# Shaping a minibinder for a DUF1254 protein

The target is a DUF1254 domain-containing protein from the Terrabacteria group, and the sequence used may represent a single domain. The site spans several strands, with neighboring loops and helices, and mixes hydrophobic side chains with charged ones.

Target sequence: MLYIDSLLNLSKGAQVLHVPDMAGRYYSVQFTDPWDGTNFAYVGKRTTGTRTGGYLMSGPGWKRAGAQGITQIASPHNSVLVIGRAFVESDSDLSTAYGLAKQIQVTPLSRWQSGH

Starting minibinder, 68 residues: DEFNRLRRELDRTLDELVDAIERGAPSEERRAIIRSYLRIAAAAKEAADDPEELDYANGLMRVRPRPQ

The predicted pose of the binder on its target:
Amino acid sequence: MLYIDSLLNLSKGAQVLHVPDMAGRYYSVQFTDPWDGTNFAYVGKRTTGTRTGGYLMSGPGWKRAGAQGITQIASPHNSVLVIGRAFVESDSDLSTAYGLAKQIQVTPLSRWQSGH
Amino acid sequence: DEFNRLRRELDRTLDELVDAIERGAPSEERRAIIRSYLRIAAAAKEAADDPEELDYANGLMRVRPRPQ
């Protein structure tokens, strides 16, 4: 199992989680309020599917709407612990799984928009 | 070097936070770990020499195998 983790800060603006096409591979991304210990959202094979996607993470007080084609995840707190897991079938699968997991990245919304 | 030392401390502190969340640690313990992480992250930002190091200090996702 590969882990993909970060502690994010949304106080300076929303951030976009990018997930590549996982090609049916089991993966999950759990979004946790670390202060409260509450898991408030999930992305993954059993929830959002394995197709490529962007997920807008926004903190309390975020009022902007109208980002088309992007799923919004509203966090109850500006701190978000992101815990991602990607399945590795065998030692021979490790290189492919690692390459996909490295593409699971977070980008500030402003940088995301200028790059798309 | 200094950034690589701080990076390793940041990774260790993040692991501590994840473990604390998974075992349901008390709020005081979680808050102490979060404060430590943020202090180390601020130091790592000051030590960063290039955009990739700065992105890492600002919360770039980390991919790591986890032993059973």
């Amino acid at each position: 199992m590969l882990y993909i983790d970060s502690l994010l800060n949304l106080s300076k603006g929303a951030q976009v989680l990018h997930v590549p096409d996982m090609a049916g591979r089991y993966y999950s991304v759990q979004f946790t309020d670390p202060w409260d210990g509450t898991n408030f959202a999930y992305v993954g094979k059993r929830t959002t599917g394995t197709r490529t996607g962007g997920y807008l993470m926004s903190g309390p007080g975020w009022k902007r709407a109208g980002a088309q084609g992007i799923t919004q995840i509203a966090s109850p707190h500006n701190s978000v612990l992101v815990i991602g897991r990607a399945f590795v079938e065998s030692d021979s699968d490790l290189s492919t799984a690692y390459g996909l997991a490295k593409q699971i990245q977070v980008t500030p919304l402003s940088r995301w928009q200028s790059g798309h | 070097d200094e950034f690589n030392r701080l990076r390793r401390e940041l990774d260790r502190t993040l692991d501590e936070l994840v473990d604390a969340i998974e075992r349901g640690a008390p709020s005081e313990e979680r808050r102490a770990i979060i404060r430590s992480y943020l202090r180390i992250a601020a130091a790592a930002k000051e030590a960063a020499d290039d955009p990739e190091e700065l992105d890492y200090a600002n919360g770039l996702m980390r991919v790591r195998p986890r032993p059973q």

All structures and binding effects described here were computed, and none was measured. Each variant was made from the best design up to that point, called the baseline, and all changes were to the binder.

## 1. R31M and R62L

Binder Arg31, in helix 2, rested against target Trp35, while binder Arg62, in the C-terminal loop, made a backbone hydrogen bond with target Asp5. For the R31M/R62L variant, predicted binding improved.

Both contacts survived, and Leu62 also packed against target Ile4, Ser6 and Val106. Binder Leu60 engaged target Val106 and Pro108 as binder Met61 lost contacts. Leucine probably suited this largely aliphatic patch, though neither change was tested alone. Both were carried forward.

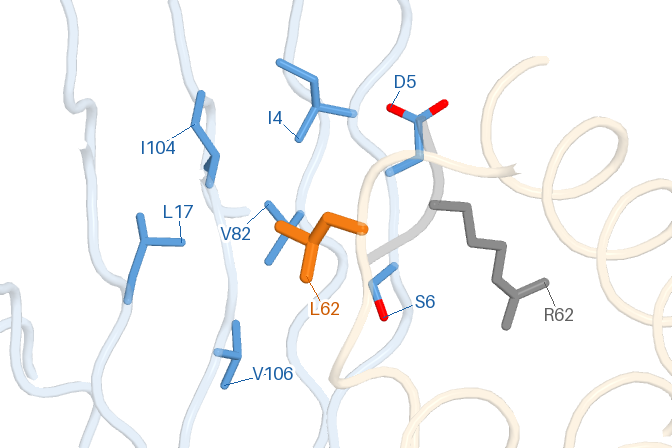
R62L, with the old side chain gray, the new one orange, and target residues including Ile4, Ser6 and Val106 blue. Dashes in these pictures mark polar contacts in a single prediction; the text goes by what most predictions agree on, which may be fewer bonds.

## 2. L17H and G59L

Binder Leu17, in helix 1, touched target Leu7 and Leu81, and the backbone of binder loop residue Gly59 hydrogen-bonded to target Ser6. With L17H and G59L made, predicted binding went down sharply.

No reliable binding arrangement emerged. Histidine may have been too polar for its leucine neighbors, or the loop may have needed glycine's flexibility. The baseline stayed.

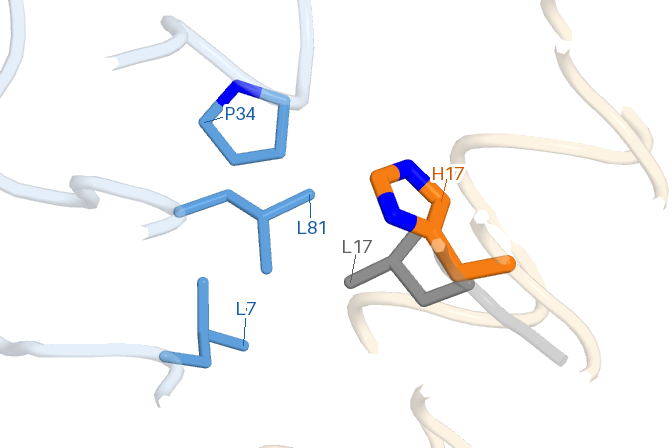
L17H, overlaid on the earlier design's pose, near target Leu7, Pro34 and Leu81.

## 3. V18W, I34Y and P65Y

In the binder's helices, Val18 contacted target Asp5, Leu81 and Ile83, and Ile34 contacted target Pro34 and Trp35. Binder loop residue Pro65 grazed target Tyr98. When these changes were introduced, what we saw was much looser modelled binding.

The binder could not be placed with confidence. Large aromatic rings may have crowded the helical contacts, but the blame could not be divided. None was kept.

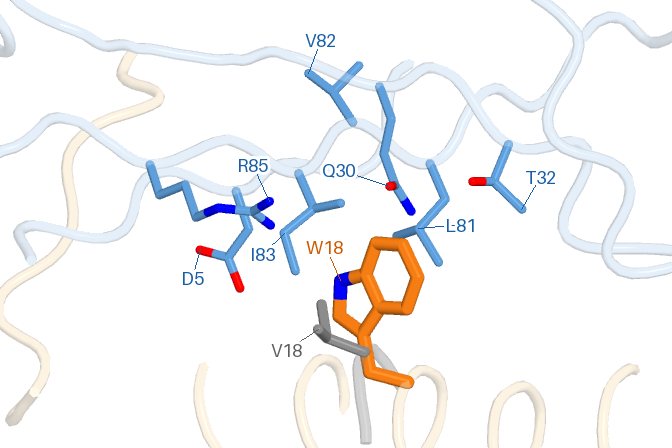
V18W beside target Asp5, Leu81, Ile83 and Arg85.

## 4. R30N and R66A

Binder Arg30, in helix 2, hydrogen-bonded to the backbone of target Pro34 and Trp35, while binder Arg66, in the loop, brushed target Tyr3. As for R30N with R66A, predicted binding suffered.

Asn30 hardly reached the target loop, and Ala66 had no lasting contact. Binder Ser27 gained a hydrogen bond to target Trp35, but binder Ile34 lost its packing there. Asparagine was probably too short to replace arginine. Both changes were dropped.

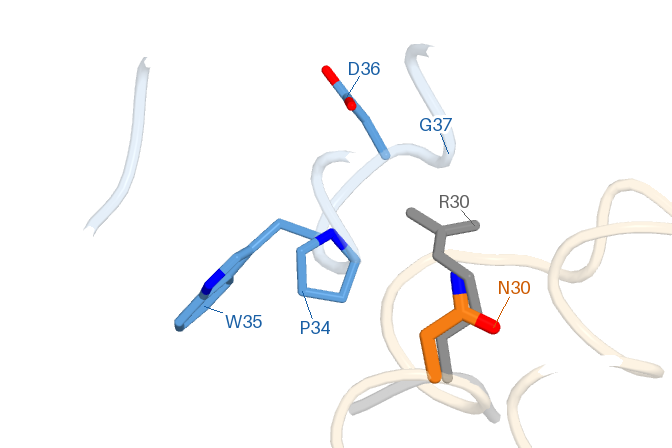
R30N beside target Pro34, Trp35, Asp36 and Gly37.

## 5. L14F and M31E

Binder Leu14, in helix 1, lay against target Asp5 and Ser6, and binder Met31 against target Trp35. Computed binding after L14F and M31E was worse than that of the baseline.

Phe14 additionally reached target Leu7 and Leu81, but binder Leu17 lost target Leu81 and binder Ile21 lost target Thr32. The ring may have displaced its neighbors. Glu31 still touched target Trp35, though its charge may have been unwelcome near target Asp36. Neither change was retained.

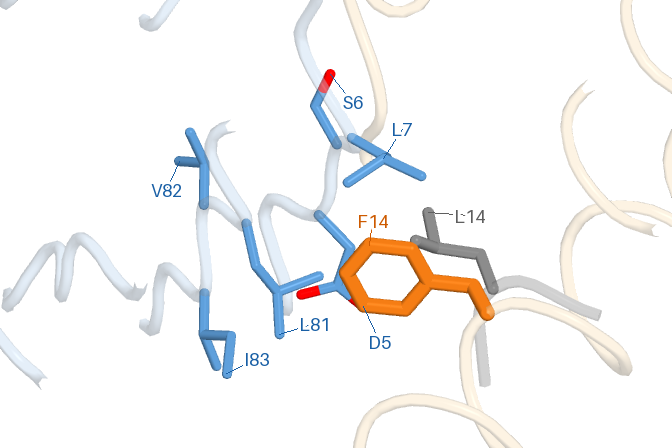
L14F among target Asp5, Ser6, Leu7 and Leu81.

## 6. Y37L and P65W

Binder Tyr37, in helix 2, leaned on target Leu7, while binder Pro65 only skimmed target Tyr98. For the Y37L/P65W variant, predicted binding deteriorated severely.

There was no dependable complex to inspect. Losing the tyrosine's packing or the proline's backbone restraint could each have contributed. The baseline stood.

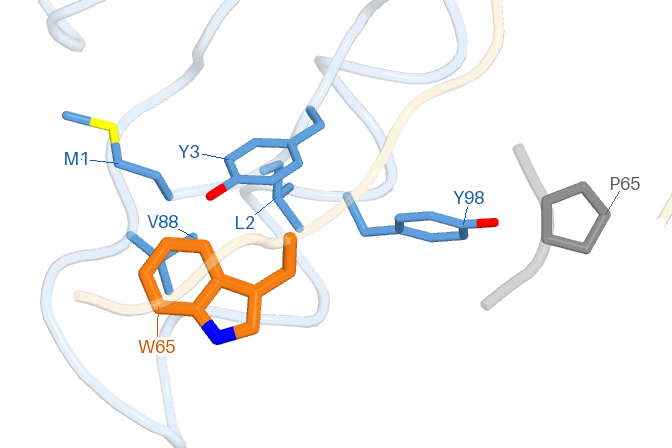
P65W, overlaid on the earlier design's pose, near target Leu2, Tyr3 and Tyr98.

## 7. R30K and L60E

Binder Arg30 held the backbone of target Pro34 and Trp35. Binder loop residue Leu60 touched target Val106 and Pro108 and shared a backbone hydrogen bond with the former. Once R30K and L60E were made, expected binding fell steeply.

The binder's position became uncertain. Lysine cannot reproduce arginine's hydrogen-bonding geometry, and glutamate would bring charge to a nonpolar patch, so either could have been responsible. Both were discarded.

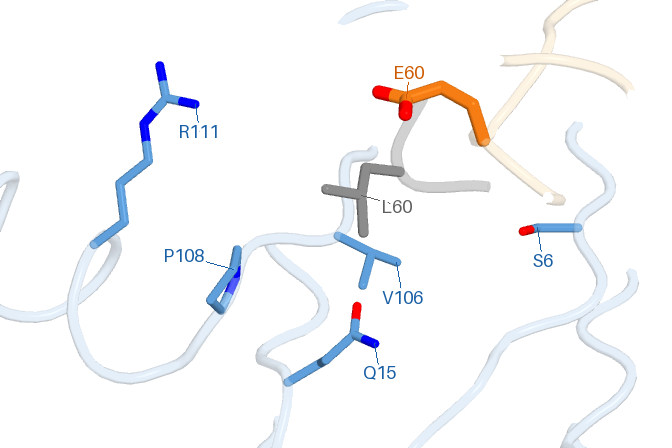
L60E near target Val106, Pro108 and Arg111.

## 8. V18W and R66V

Binder Val18 sat against target Asp5, Leu81 and Ile83, and binder Arg66 had a glancing contact with target Tyr3. On introducing V18W and R66V, we saw far looser predicted binding.

Again no trustworthy pose appeared. This second setback involving Trp18 suggested limited room there, although both included other changes. The baseline was kept.

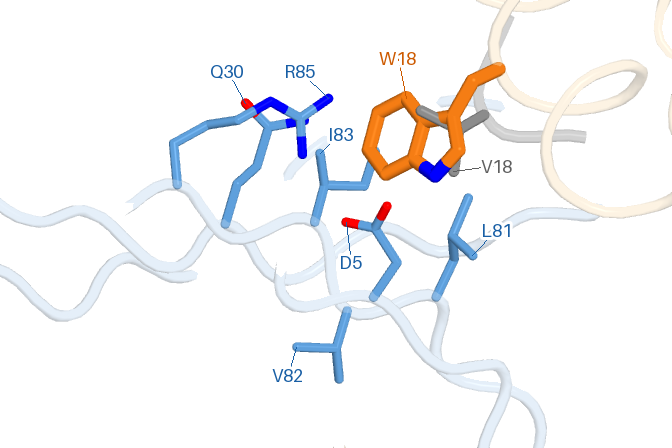
V18W, overlaid on the earlier design's pose, beside target Asp5, Leu81 and Ile83.

## 9. M31R and M61I

Binder Met31 touched target Trp35, whereas binder loop residue Met61 had no consistent target contact. In the case of M31R with M61I, predicted binding improved.

The restored Arg31 still lay on target Trp35, and Ile61 remained unengaged. Binder Leu62 gained target Gln105, while binder Leu17 lost target Leu7. These small shifts did not clearly explain the result, though attraction to target Asp36 or a stiffer binder loop might have helped. Both changes entered the baseline.

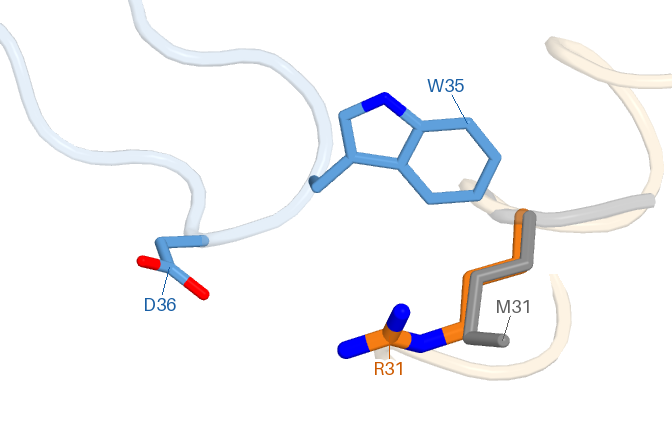
M31R beside target Trp35 and Asp36.

## 10. L38F and G59Y

Binder Leu38, in helix 2, made no persistent contact, and the backbone of binder Gly59 bonded to target Ser6. Modelled binding after L38F and G59Y was far worse than the baseline's.

Phe38 reached target Leu7 and Asn9, and Tyr59 reached target Val106 and Pro108. However, binder Leu60 lost target Pro108, and helix 1 lost target Ile83 and Thr32. The rings seemed to gain their contacts at the expense of existing packing, and neither was kept.

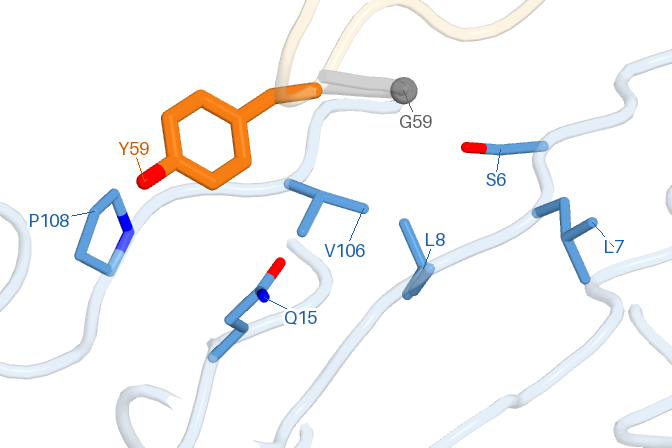
G59Y near target Ser6, Val106 and Pro108.

## 11. L14R, L62A and V63K

Binder Leu14 touched target Asp5 and Ser6. In the binder loop, Leu62 covered a patch including target Ile4, Val82 and Val106, and Val63 met target Tyr98, Ala101 and Lys102. With all three changes made, predicted binding dropped a long way.

The binder shifted. Arg14 formed a salt bridge with target Asp5, Ala62 moved to target Tyr98 and Ala101, and Lys63 paired its backbone with target Tyr3. Removing hydrophobic anchors probably let the loop slip. The variant was set aside.

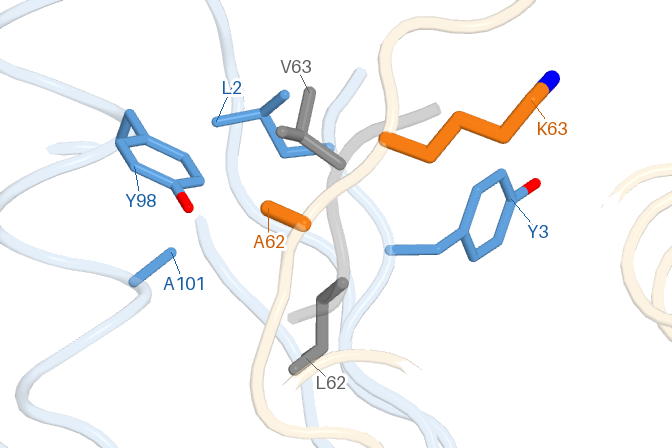
L62A and V63K, with the old binder overlaid on the new pose, near target Leu2, Tyr3, Tyr98 and Ala101.

## 12. V18L, Y37W and R66W

Binder Val18 contacted target Asp5, Leu81 and Ile83, binder Tyr37 met target Leu7, and binder Arg66 now touched target Leu94. When these changes went in, what we saw was looser computed binding.

All three replacements kept those partners, and Trp66 added target Tyr98. Yet binder Glu22 lost its salt bridge to target Arg85, and binder Ile21 lost target Thr32. Added bulk may have nudged helix 1 away. The baseline remained.

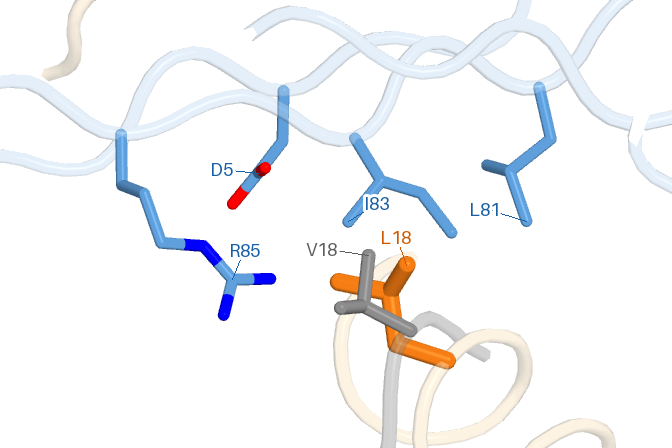
V18L beside target Asp5, Leu81, Ile83 and Arg85.

## 13. L60K and L62E

Binder Leu60 rested on target Val106 and Pro108, and binder Leu62 on the patch around target Ile4 and Val82. As for L60K with L62E, predicted binding suffered badly.

The pose moved, leaving both new residues with only faint contacts around target Asp5. Binder Asp55 also lost its salt bridge to target Arg111. The cost of burying charges on a nonpolar surface was a likely cause, and both changes were dropped.

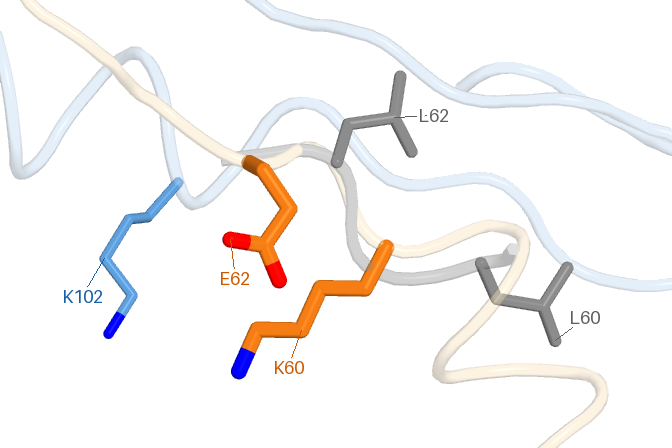
L62E and L60K, with the old binder overlaid on the new pose and target Lys102 drawn.

## 14. E22Y, D55E and L62F

Binder Glu22, in helix 1, and Asp55, in helix 3, formed salt bridges with target Arg85 and Arg111, respectively. Binder Leu62 occupied its hydrophobic patch. For this variant, expected binding deteriorated greatly.

Tyr22 hydrogen-bonded to target Arg85, and Glu55 preserved its bridge. Phe62 kept the backbone bond to target Asp5 but lost leucine's packing. That suggested shape mattered as well as hydrophobicity, although the lost charge pair may also have counted. Nothing was carried forward.

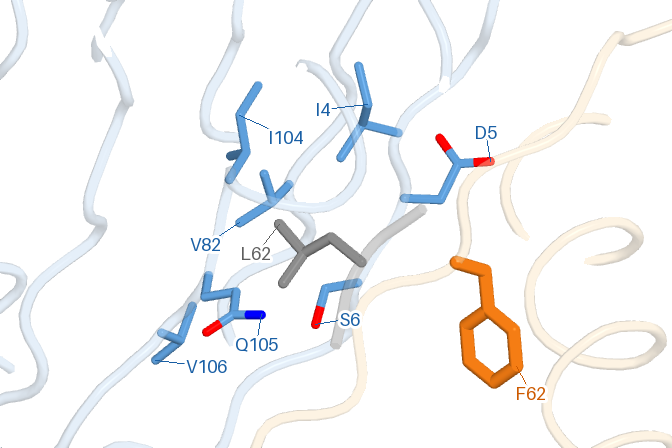
L62F among target Ile4, Asp5, Val82 and Val106.

## 15. I21V, I34V and R64W

Binder Ile21 touched target Thr32 and Leu81, and binder Ile34 touched target Pro34 and Trp35. Binder loop residue Arg64 had a backbone bond to target Tyr3 and a salt bridge to target Asp5. With these changes made, predicted binding went up.

Trp64 nestled among target Leu2, Tyr3, Ile4, Gly84, Arg85, Ala101, Lys102 and Ile104, hydrogen-bonding to the backbone of Ala101 and Ile104. Val21 retained only target Leu81, Val34 kept both partners, and binder Arg31 gained a salt bridge to target Asp36. Filling that pocket plausibly outweighed Arg64's lost bonds, though the valines may have contributed. All three joined the baseline.

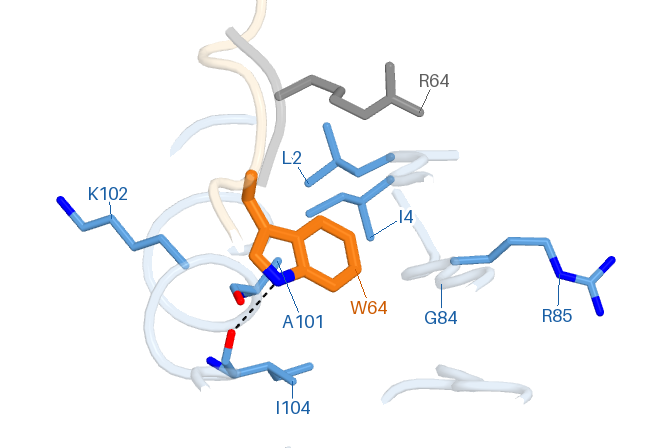
R64W among target Leu2, Ile4, Gly84, Ala101 and Ile104.

## 16. L38F and G59Y

This pair returned in a different setting: binder Leu38 now grazed target Ser79, and the backbone of binder Gly59 bonded to target Asn9 and Gln15. Predicted binding after the changes was much worse than that of the baseline.

Phe38 met target Leu7, Leu8 and Asn9. Tyr59 lay against target Gln15 and Pro108 without glycine's hydrogen bonds. Binder Leu60 again lost target Pro108, and binder Leu62 and Trp64 shed some packing, suggesting a distorted loop. Neither change was kept.

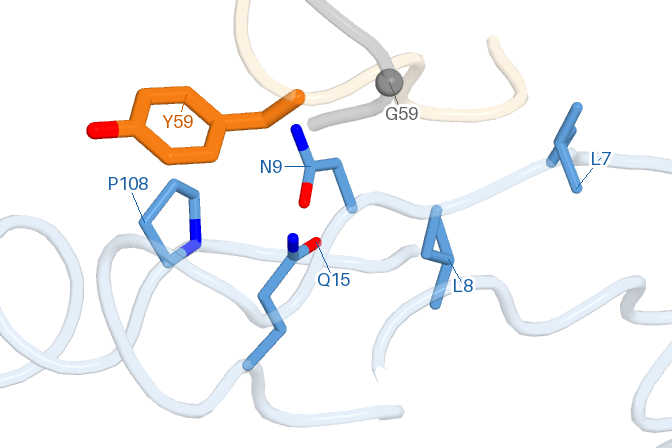
G59Y near target Asn9, Gln15 and Pro108.

## What this target wants from a binder

The best design was variant 15, whose predicted binding was far better than the starting design's, with a confidently modelled interface. It carried I21V, I34V, M61I, R62L and R64W.

Final sequence: DEFNRLRRELDRTLDELVDAVERGAPSEERRAIVRSYLRIAAAAKEAADDPEELDYANGLILVWPRPQ

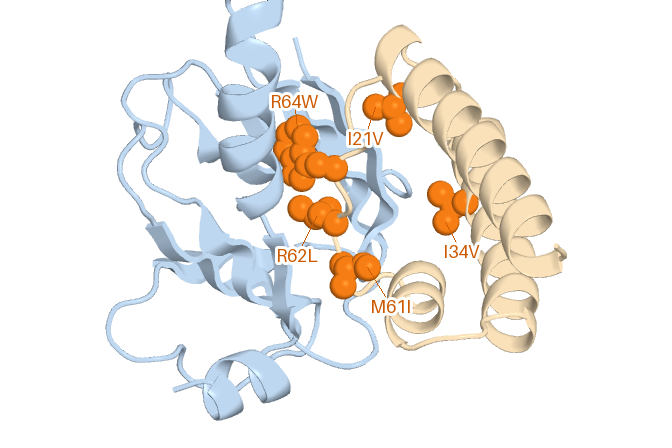
The final complex, with the target pale blue, the binder pale orange, and side chains that differ from the start as orange spheres.

In the binder's loop, the predictions favored glycine at 59 for close backbone hydrogen bonding, leucine at 60 against target Pro108, leucine at 62 on the aliphatic patch, and tryptophan at 64 in the pocket by target Ala101 and Ile104.

On the binder's helices, they favored modest aliphatic side chains at 14, 17, 18, 21 and 34, with tyrosine at 37 against target Leu7. Arginines at 30 and 31 held the target loop around Trp35, and an acidic residue at 55 paired with target Arg111.

Because changes always came in groups, these individual preferences remain inferences. With that caveat, the predictions argued against charge at binder positions 60 and 62, a shorter side chain at 30, and extra bulk at 14, 18, 38, 59 or 62, even where it added contacts.